Scientist: The target comes from a LysR family transcriptional regulator of Glycomycetaceae: MRHLECFLAVGEERHFGRAAERLGMEQPPLSQRIRRLEKELGAELFDRSGGQVALTAAGDVLMREAPALLRQHQRMRSLVKRAAETDPADPPRPWSAIY

The starting antibody Fv is: VH: EVQLVQSGAEVKKPGASVKVSCKASGYTFTDFFMYWVRQAPGQGLEWIGEIYPRIRWTNFNEKFKSRATLTVDTSTSTAYLELSSLRSEDTAVYYCARDGAGDYWGQGTLVTVSS VL: DIQMTQSPSSLSASVGDRVTITCKASQNVYSLLAWFQQKPGKAPKGLIYSASNLDSGVPSRFSGSGSGTDFTLTISSLQPEDFATYYCQQDSSYPWTFGQGTKVEIK

The two are predicted to dock like this:
């Protein structure tokens, strides 16, 4: 999921250096994560040929899809943690008591 | 326990701005998207936009994009919605909500826009 | 924008009844649909996420089903505390949109 966070930052900044600064990381590791993501997806996500980084058509698709994947991953992590903390013999609070 | 505590009710004149705060506790603030929704009196729910605090990525309902700003202060685990150029139609209860399994909502902030 | 249409707009039922609320999306939202409960003067409260998964602490009498464009919230045995307005919401395509709500009244 870090790949998607990196992708979203680069996609918003349109600049690898500014995205790296936002993410608190060095630019070469950021570029490597993006290249790995492009290899995994089988498509380039950025066009680096000009003076400004631009999204490809595949990159535009991922800009729309990545937030949903990040949310689902975060939901999954929360559920796993909650299940690990919940003892079946220790029932949760009643729904009505939450209010 | 996850809690979202919002700032108090506001009364504003048309053309002013409002900044609503939402202080989070009971979870890792940077791990979850936070979104904002409003509800005009007697009306349904309207999504305003969202922020991912770790990277400060934002996305807005196009209806609000020119007037809304979403920010966070990760040192205080607090999210903010600023809405500018207020109109009477912006009178609503504004909610913050944490996205994730077990969505949690703030108590709401009534913003009243009247002359 | 994806329009979410709930049916019925309101209903009255007795304690113990099986209640079914439907939500139709104007285009495919896959399983990216949530259900919320709102009581008067209160914030909405999450019931179901991803079409069929119960939020934490939600009673097992609530269930969700469906995918694509047609979704259902079911309350298997209505209780007095279930008097509320119920909303569906899609988070498949921006902007996120809510159904108009279904008010459940107890006879």

Where do they meet?

Colleague: On a helical surface that combines a hydrophobic patch, including Leu8, Leu23, Pro67 and Leu70, with polar residues such as Glu5, Gln74, Arg71, Arg75 and Arg82. Antibody residues carry VH or VL and are numbered sequentially along each chain; unlabelled residues are the target's. Every structure and outcome here is computed, and no affinity is measured.

Scientist: Take VH Phe32→His/Tyr52→Trp/Ala101→Gly. What do the original residues touch?

Colleague: VH Phe32 lies against Gln74 and Ser78. VH Tyr52 hydrogen-bonds to Glu5 and Gln74 and contacts Leu70, while VH Ala101 meets Arg75, Leu79 and Arg82. The combination is predicted to be damaging, so the starting design remains the baseline. No reliable binding geometry emerges, and blame cannot be divided among the three.

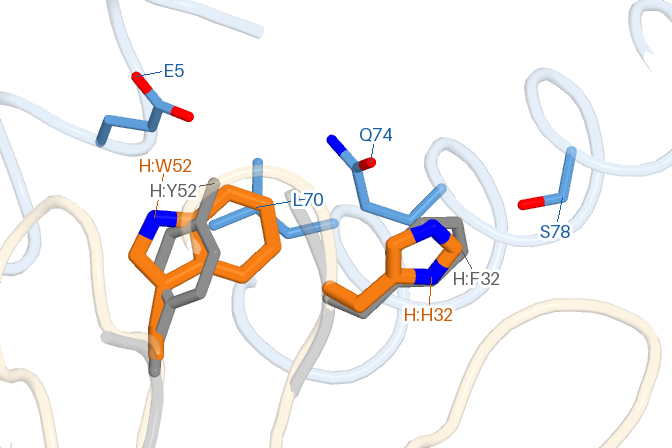
VH Tyr52→Trp/Phe32→His beside Glu5, Leu70, Gln74 and Ser78, with old side chains gray, new ones orange and target residues blue. Here and below, any dashes link polar atoms that lie close in one sampled model; the text goes by what most predictions agree on, which may be fewer bonds.

Scientist: What about VH Trp57→Phe, in CDR-H2?

Colleague: The tryptophan rests on Leu8 and Pro67. The modelled interface improves, and this becomes the baseline. Phenylalanine keeps both contacts, although VH Ile55 loses a backbone hydrogen bond to Arg22. A smaller ring may fit this hydrophobic patch more comfortably.

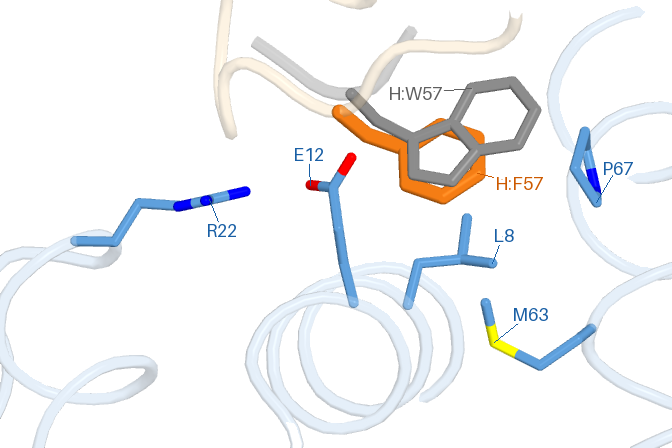
VH Trp57→Phe near Leu8, Met63 and Pro67.

Scientist: And VH Asp99→Arg, in CDR-H3?

Colleague: The aspartate forms salt bridges with Arg71 and Arg75. The replacement is expected to hurt and is dropped. Arginine finds no stable partner, and the antibody repositions, losing contacts with Leu79 and Arg82. A positive charge facing two arginines is probably repelled.

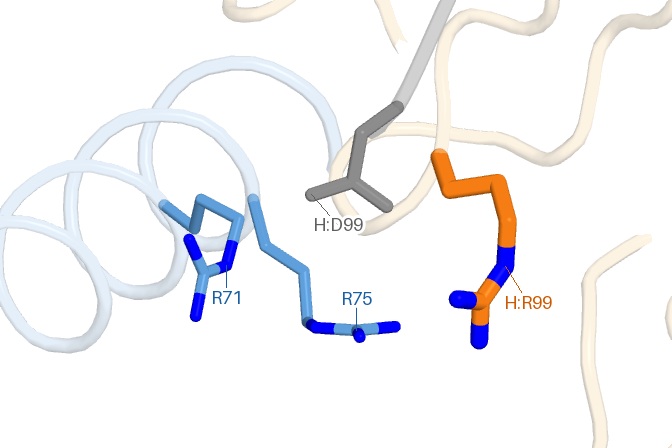
VH Asp99→Arg with Arg71 and Arg75.

Scientist: How does VL Ser56→Gly fare?

Colleague: This CDR-L2 serine leans against Arg82. Glycine is predicted to be tolerated, with no gain, so the baseline stands. It hardly reaches Arg82, suggesting that the serine's contact contributes little.

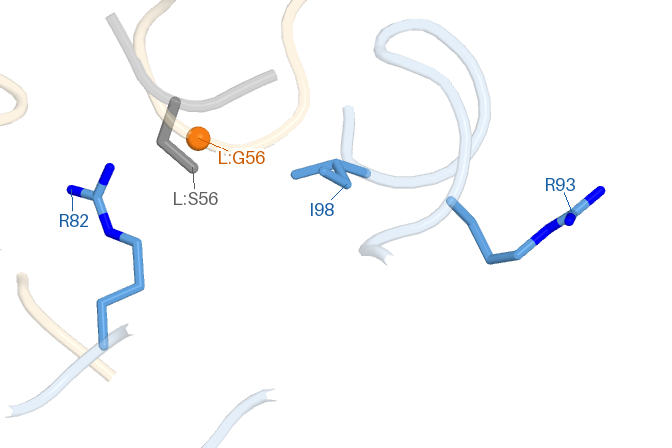
VL Ser56→Gly near Arg82, Arg93 and Ile98.

Scientist: What happens with VH Tyr52→Asn/Ile55→His/Gly100→Gln?

Colleague: VH Tyr52 contacts Glu5 and Leu70, VH Ile55 nestles against Glu5, Leu8 and Leu23, and VH Gly100 only grazes Arg75. The modelled interface deteriorates sharply, and the design is discarded. Its placement is too uncertain to read. Making two hydrophobic contacts polar could explain this, though no replacement is isolated.

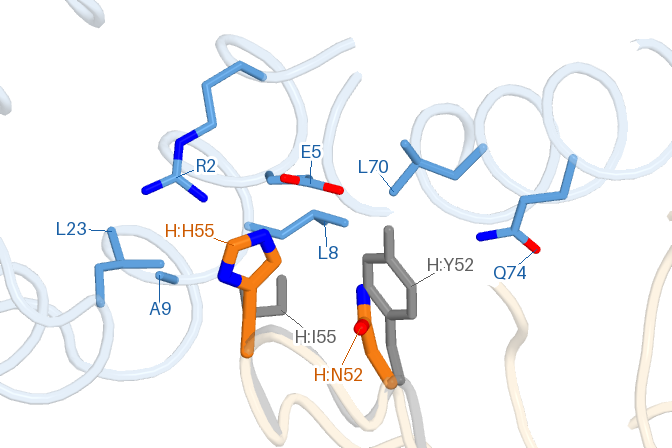
VH Ile55→His/Tyr52→Asn, overlaid on the earlier pose, near Glu5, Leu8, Leu23 and Leu70.

Scientist: What does VL Tyr94→Thr do?

Colleague: In the baseline, this CDR-L3 tyrosine touches Pro67. Threonine is predicted to be advantageous and is carried forward. It makes no persistent target contact, so the contacts don't explain the gain.

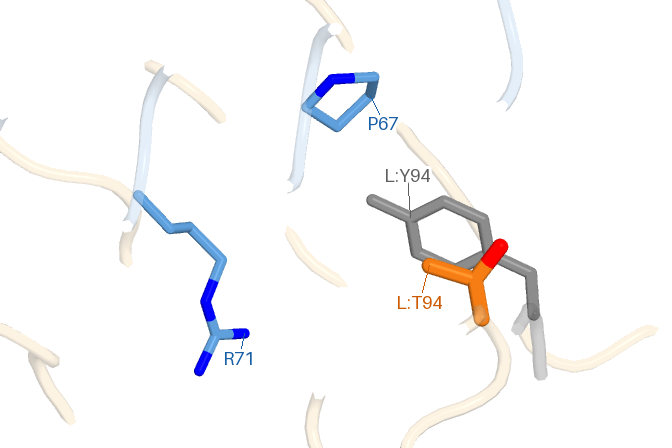
VL Tyr94→Thr with Pro67 and Arg71.

Scientist: And nearby, VL Asp91→Pro?

Colleague: That aspartate makes a salt bridge with Arg75. Predicted binding is essentially unchanged, and the aspartate stays. Proline gives up the bridge and merely brushes Arg71. VH Asp99 also pairs with Arg75, which may make a second acid dispensable.

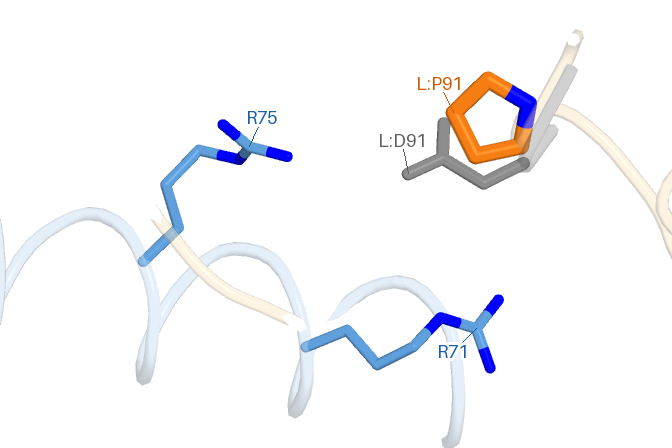
VL Asp91→Pro with Arg71 and Arg75.

Scientist: How about VH Phe33→Gln, in CDR-H1?

Colleague: The ring lies across Pro67, Leu70 and Arg71, and the backbone hydrogen-bonds to Gln74. Glutamine is predicted to diminish binding greatly, so it is rejected. Only the Arg71 contact survives at this position, and new VL hydrogen bonds fail to compensate. A flexible polar side chain probably cannot replace the ring's broad nonpolar face.

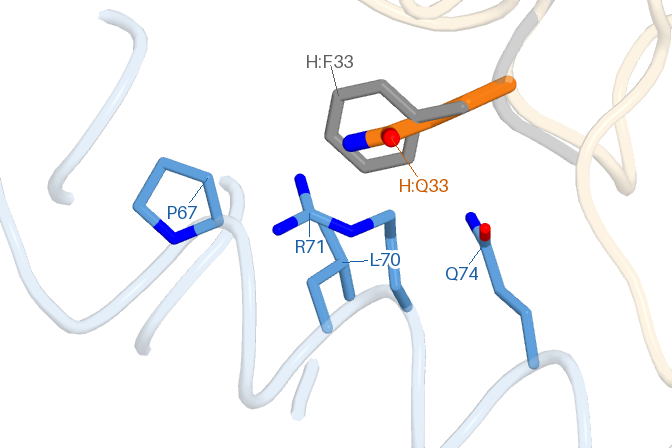
VH Phe33→Gln with Pro67, Leu70, Arg71 and Gln74.

Scientist: What of VH Asp31→Arg/Phe33→Val/VL Tyr49→Asn?

Colleague: VH Asp31 bonds to Gln74 through a backbone hydrogen bond, VH Phe33 covers Pro67, Leu70 and Arg71, and framework VL Tyr49 touches Leu79. The set is predicted to be severely damaging and is dropped. No dependable complex emerges. Losing the ring is a plausible cause, as is putting arginine near Arg77, but these effects are not separated.

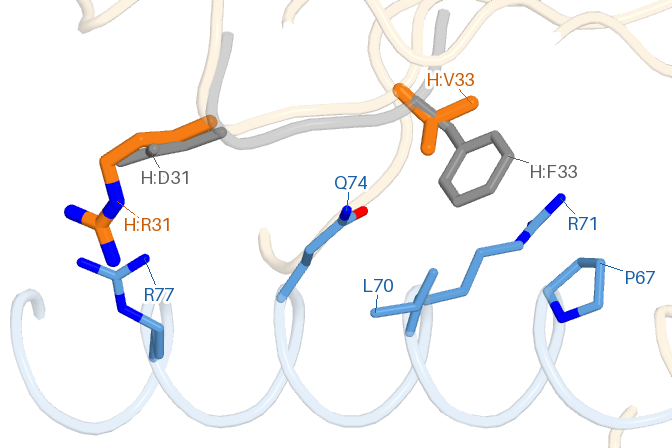
VH Phe33→Val/Asp31→Arg, overlaid on the earlier pose, near Pro67, Leu70, Arg71, Gln74 and Arg77.

Scientist: And VH Gly100→Phe?

Colleague: The glycine only skims Arg75 and Ser78. Phenylalanine is predicted to be tolerated, leaving the baseline unchanged. The ring settles against Arg71, but that arginine loses its contact with VH Phe33 and its salt bridge with VH Glu50. Gains and losses seem to cancel.

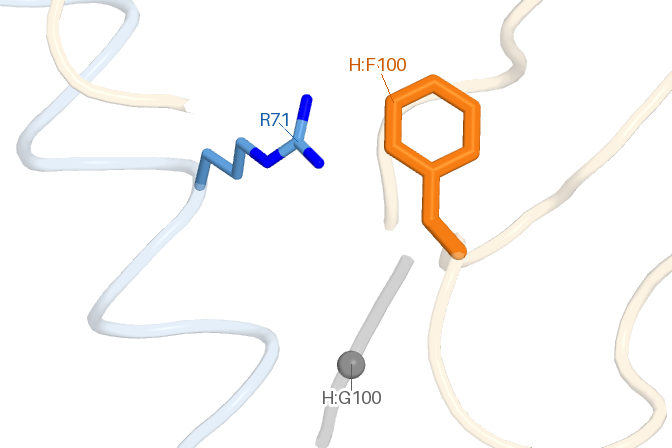
VH Gly100→Phe beside Arg71, with the old binder overlaid on the new pose.

Scientist: What comes of VH Ile55→Val?

Colleague: Isoleucine touches Glu5, Leu8 and Leu23. The modelled interface deteriorates, so isoleucine stays. Valine keeps Glu5 and Leu23 but no longer reaches Leu8. It is just one carbon smaller, which suggests that filling this hydrophobic spot matters.

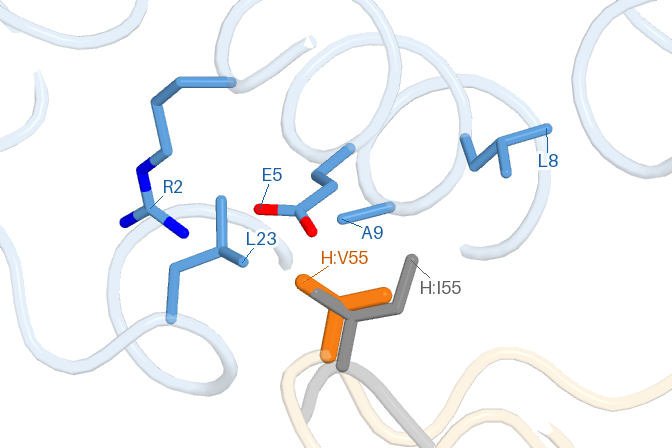
VH Ile55→Val with Glu5, Leu8 and Leu23.

Scientist: Consider VH Phe33→Leu/Ile55→Asn/Asp99→Gln.

Colleague: VH Phe33 covers Pro67 and Leu70, VH Ile55 meets Leu8 and Leu23, and VH Asp99 touches Arg71 and bridges to Arg75. The design is expected to hurt badly and is set aside. It has no trustworthy docking arrangement. Disturbing two hydrophobic contacts and a charge pair together may be too much, though their shares are unknown.

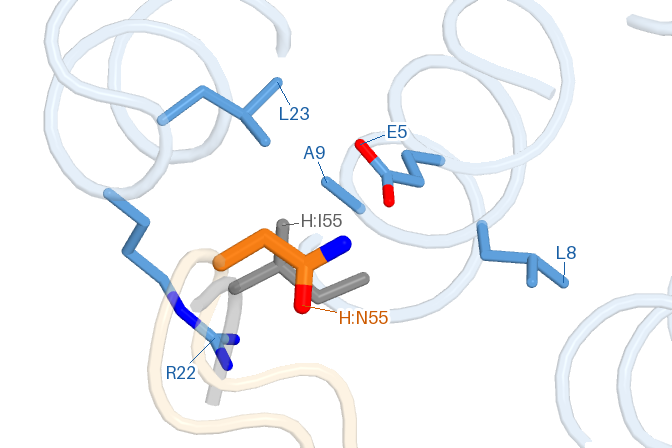
VH Ile55→Asn near Glu5, Leu8, Arg22 and Leu23.

Scientist: How does VH Tyr52→Phe/VL Tyr49→Asn/Asp91→Asn turn out?

Colleague: VH Tyr52 hydrogen-bonds to Glu5 and contacts Leu70, VL Tyr49 touches Leu79, and VL Asp91 pairs with Arg75. Together the replacements are predicted to boost binding, and all enter the baseline. VH Phe52 still rests on Glu5 and Leu70, without the hydrogen bond. VL Asn49 scarcely meets Leu79, while VL Asn91 lies against Arg75 with a backbone hydrogen bond. The antibody moves, and VL Leu54 gains a backbone bond to Arg82 as VH loses those to Gln74 and Arg82. The new seating may be responsible, but no single replacement can be credited.

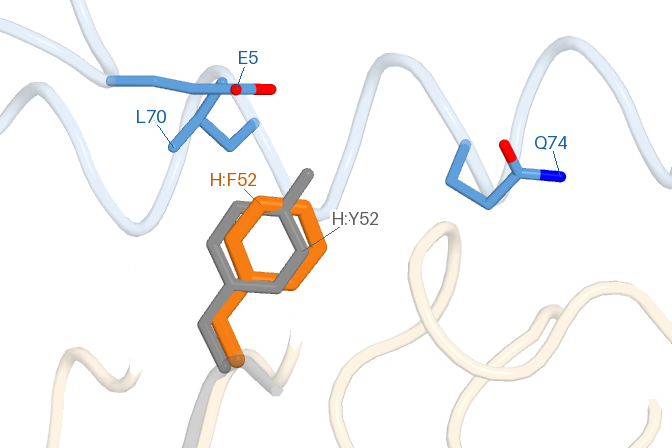
VH Tyr52→Phe with Glu5, Leu70 and Gln74.

Scientist: And VH Asp31→Val/Ile55→Tyr/Phe57→Arg?

Colleague: VH Asp31 now just grazes Gln74. VH Ile55 contacts Glu5, Leu8, Arg22 and Leu23, and VH Phe57 covers Leu8, Glu12 and Pro67. The modelled interface deteriorates drastically, and the baseline holds. The antibody cannot be placed with confidence. Extra bulk and a charge on the hydrophobic patch are possible causes, neither isolated here.

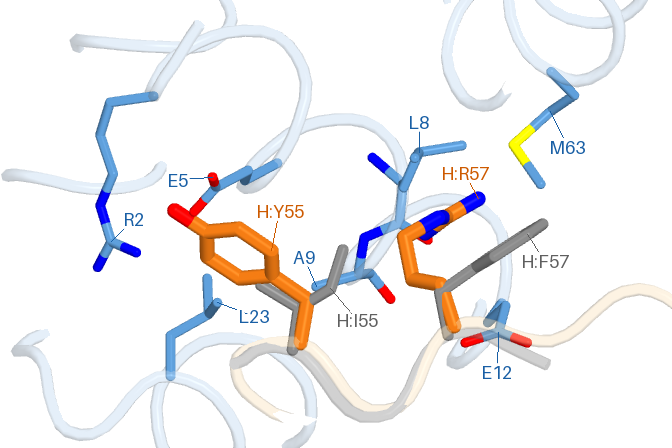
VH Phe57→Arg/Ile55→Tyr, overlaid on the earlier pose, near Leu8, Glu12, Leu23 and Met63.

Scientist: What about VH Asp99→Ala?

Colleague: The aspartate still touches Arg71 and bridges to Arg75. Alanine is predicted to diminish binding and is not adopted. It only brushes Arg71, and the antibody resettles, regaining backbone bonds to Gln74 but losing those to Arg75, Ser78 and Arg82. With asparagine at VL 91, neither position offers Arg75 an acid, which probably explains the loss.

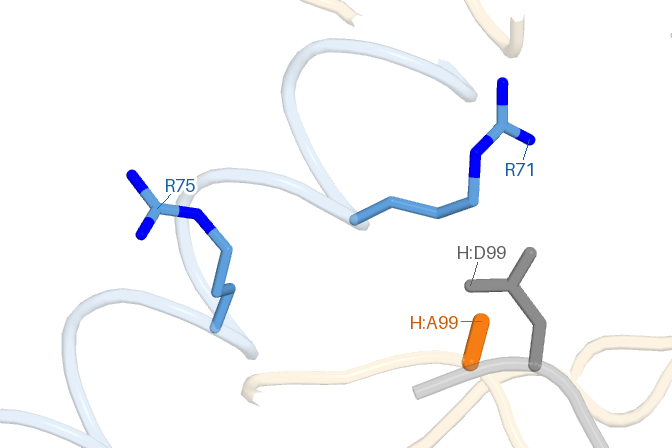
VH Asp99→Ala with Arg71 and Arg75.

Scientist: And VH Phe52→Tyr/Asp99→Ala/VL Asn91→Asp?

Colleague: VH Phe52 rests on Glu5 and Leu70, VH Asp99 meets Arg71 and Arg75, and VL Asn91 lies against Arg75. This combination is predicted to be advantageous and becomes the baseline. VH Tyr52 hydrogen-bonds to Glu5 and Gln74. VH Ala99 makes little contact, while VL Asp91 forms salt bridges with both Arg71 and Arg75. Since alanine alone is expected to hurt, the two reversions jointly make the difference. Plausibly VL Asp91 takes over the acid's role, though the tyrosine may also contribute.

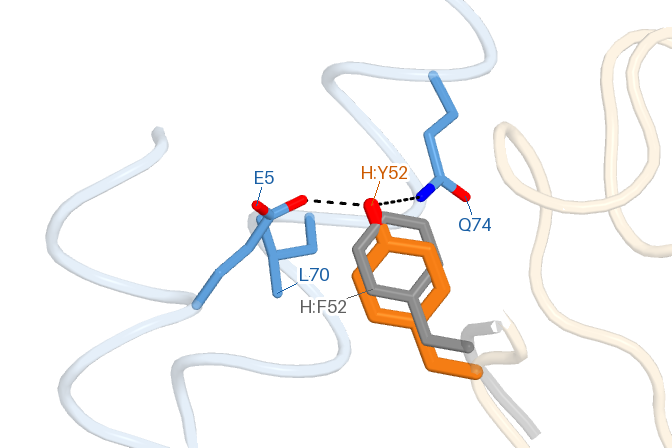
VH Phe52→Tyr with Glu5, Leu70 and Gln74.

Scientist: What happens with VH Phe32→Leu/Arg56→Lys/Gly100→Tyr?

Colleague: VH Phe32 contacts Gln74, VH Arg56 skims Glu12 and Arg22, and VH Gly100 has a backbone hydrogen bond to Arg75. The design is predicted to be highly damaging and is rejected. Leucine and lysine keep similar contacts, while tyrosine lies along Arg75, Ser78 and Leu79. The antibody is displaced, losing hydrogen bonds to Arg71, Gln74 and Arg82. The tyrosine may push it away, but that is uncertain, since phenylalanine there is tolerated in an earlier baseline.

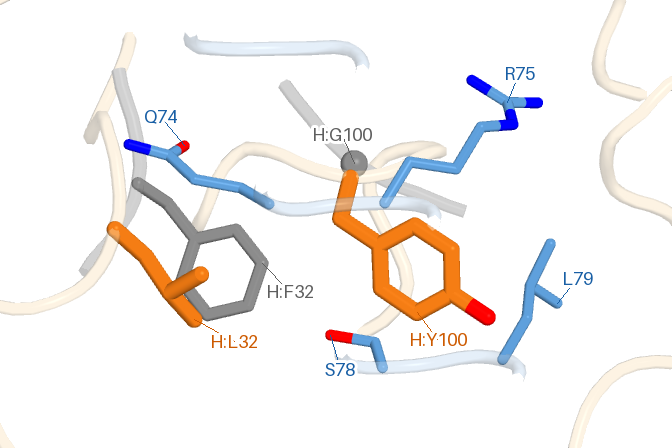
VH Gly100→Tyr/Phe32→Leu with Gln74, Arg75, Ser78 and Leu79.

Scientist: Which design is best overall?

Colleague: The one carrying VH Trp57→Phe/Asp99→Ala/VL Tyr49→Asn/Tyr94→Thr. Its modelled interface is confident and far better than the starting one. Its sequences are: VH: EVQLVQSGAEVKKPGASVKVSCKASGYTFTDFFMYWVRQAPGQGLEWIGEIYPRIRFTNFNEKFKSRATLTVDTSTSTAYLELSSLRSEDTAVYYCARAGAGDYWGQGTLVTVSS VL: DIQMTQSPSSLSASVGDRVTITCKASQNVYSLLAWFQQKPGKAPKGLINSASNLDSGVPSRFSGSGSGTDFTLTISSLQPEDFATYYCQQDSSTPWTFGQGTKVEIK

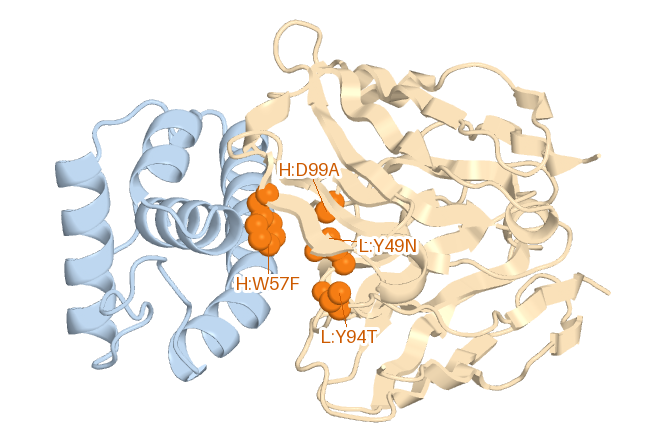
The whole final complex, with the target pale blue, the binder pale orange and side chains that differ from the start as orange spheres.

Scientist: So what does this target want from a binder?

Colleague: The predictions favor well-fitted hydrophobic side chains on its nonpolar patch: phenylalanine at VH 33 over Pro67 and Leu70, isoleucine at VH 55 against Leu8 and Leu23, and phenylalanine at VH 57 across Leu8 and Pro67. They favor an aromatic ring at VH 52, where tyrosine can also hydrogen-bond to Glu5 and Gln74.

Arg71 and Arg75 appear to want acidic partners. In the best design, VH Glu50 pairs with Arg71 and VL Asp91 with both, while VH Arg54 answers Glu5. One acid at either VL 91 or VH 99 seems sufficient. Backbone hydrogen bonds to Gln74, Arg75 and Arg82 complete the interface, and neither VL 49 nor VL 94 appears to need a ring.

The predictions argue against a polar replacement for VH Phe33, shortening VH Ile55, a positive charge at VH 99, and leaving Arg75 without an acidic partner.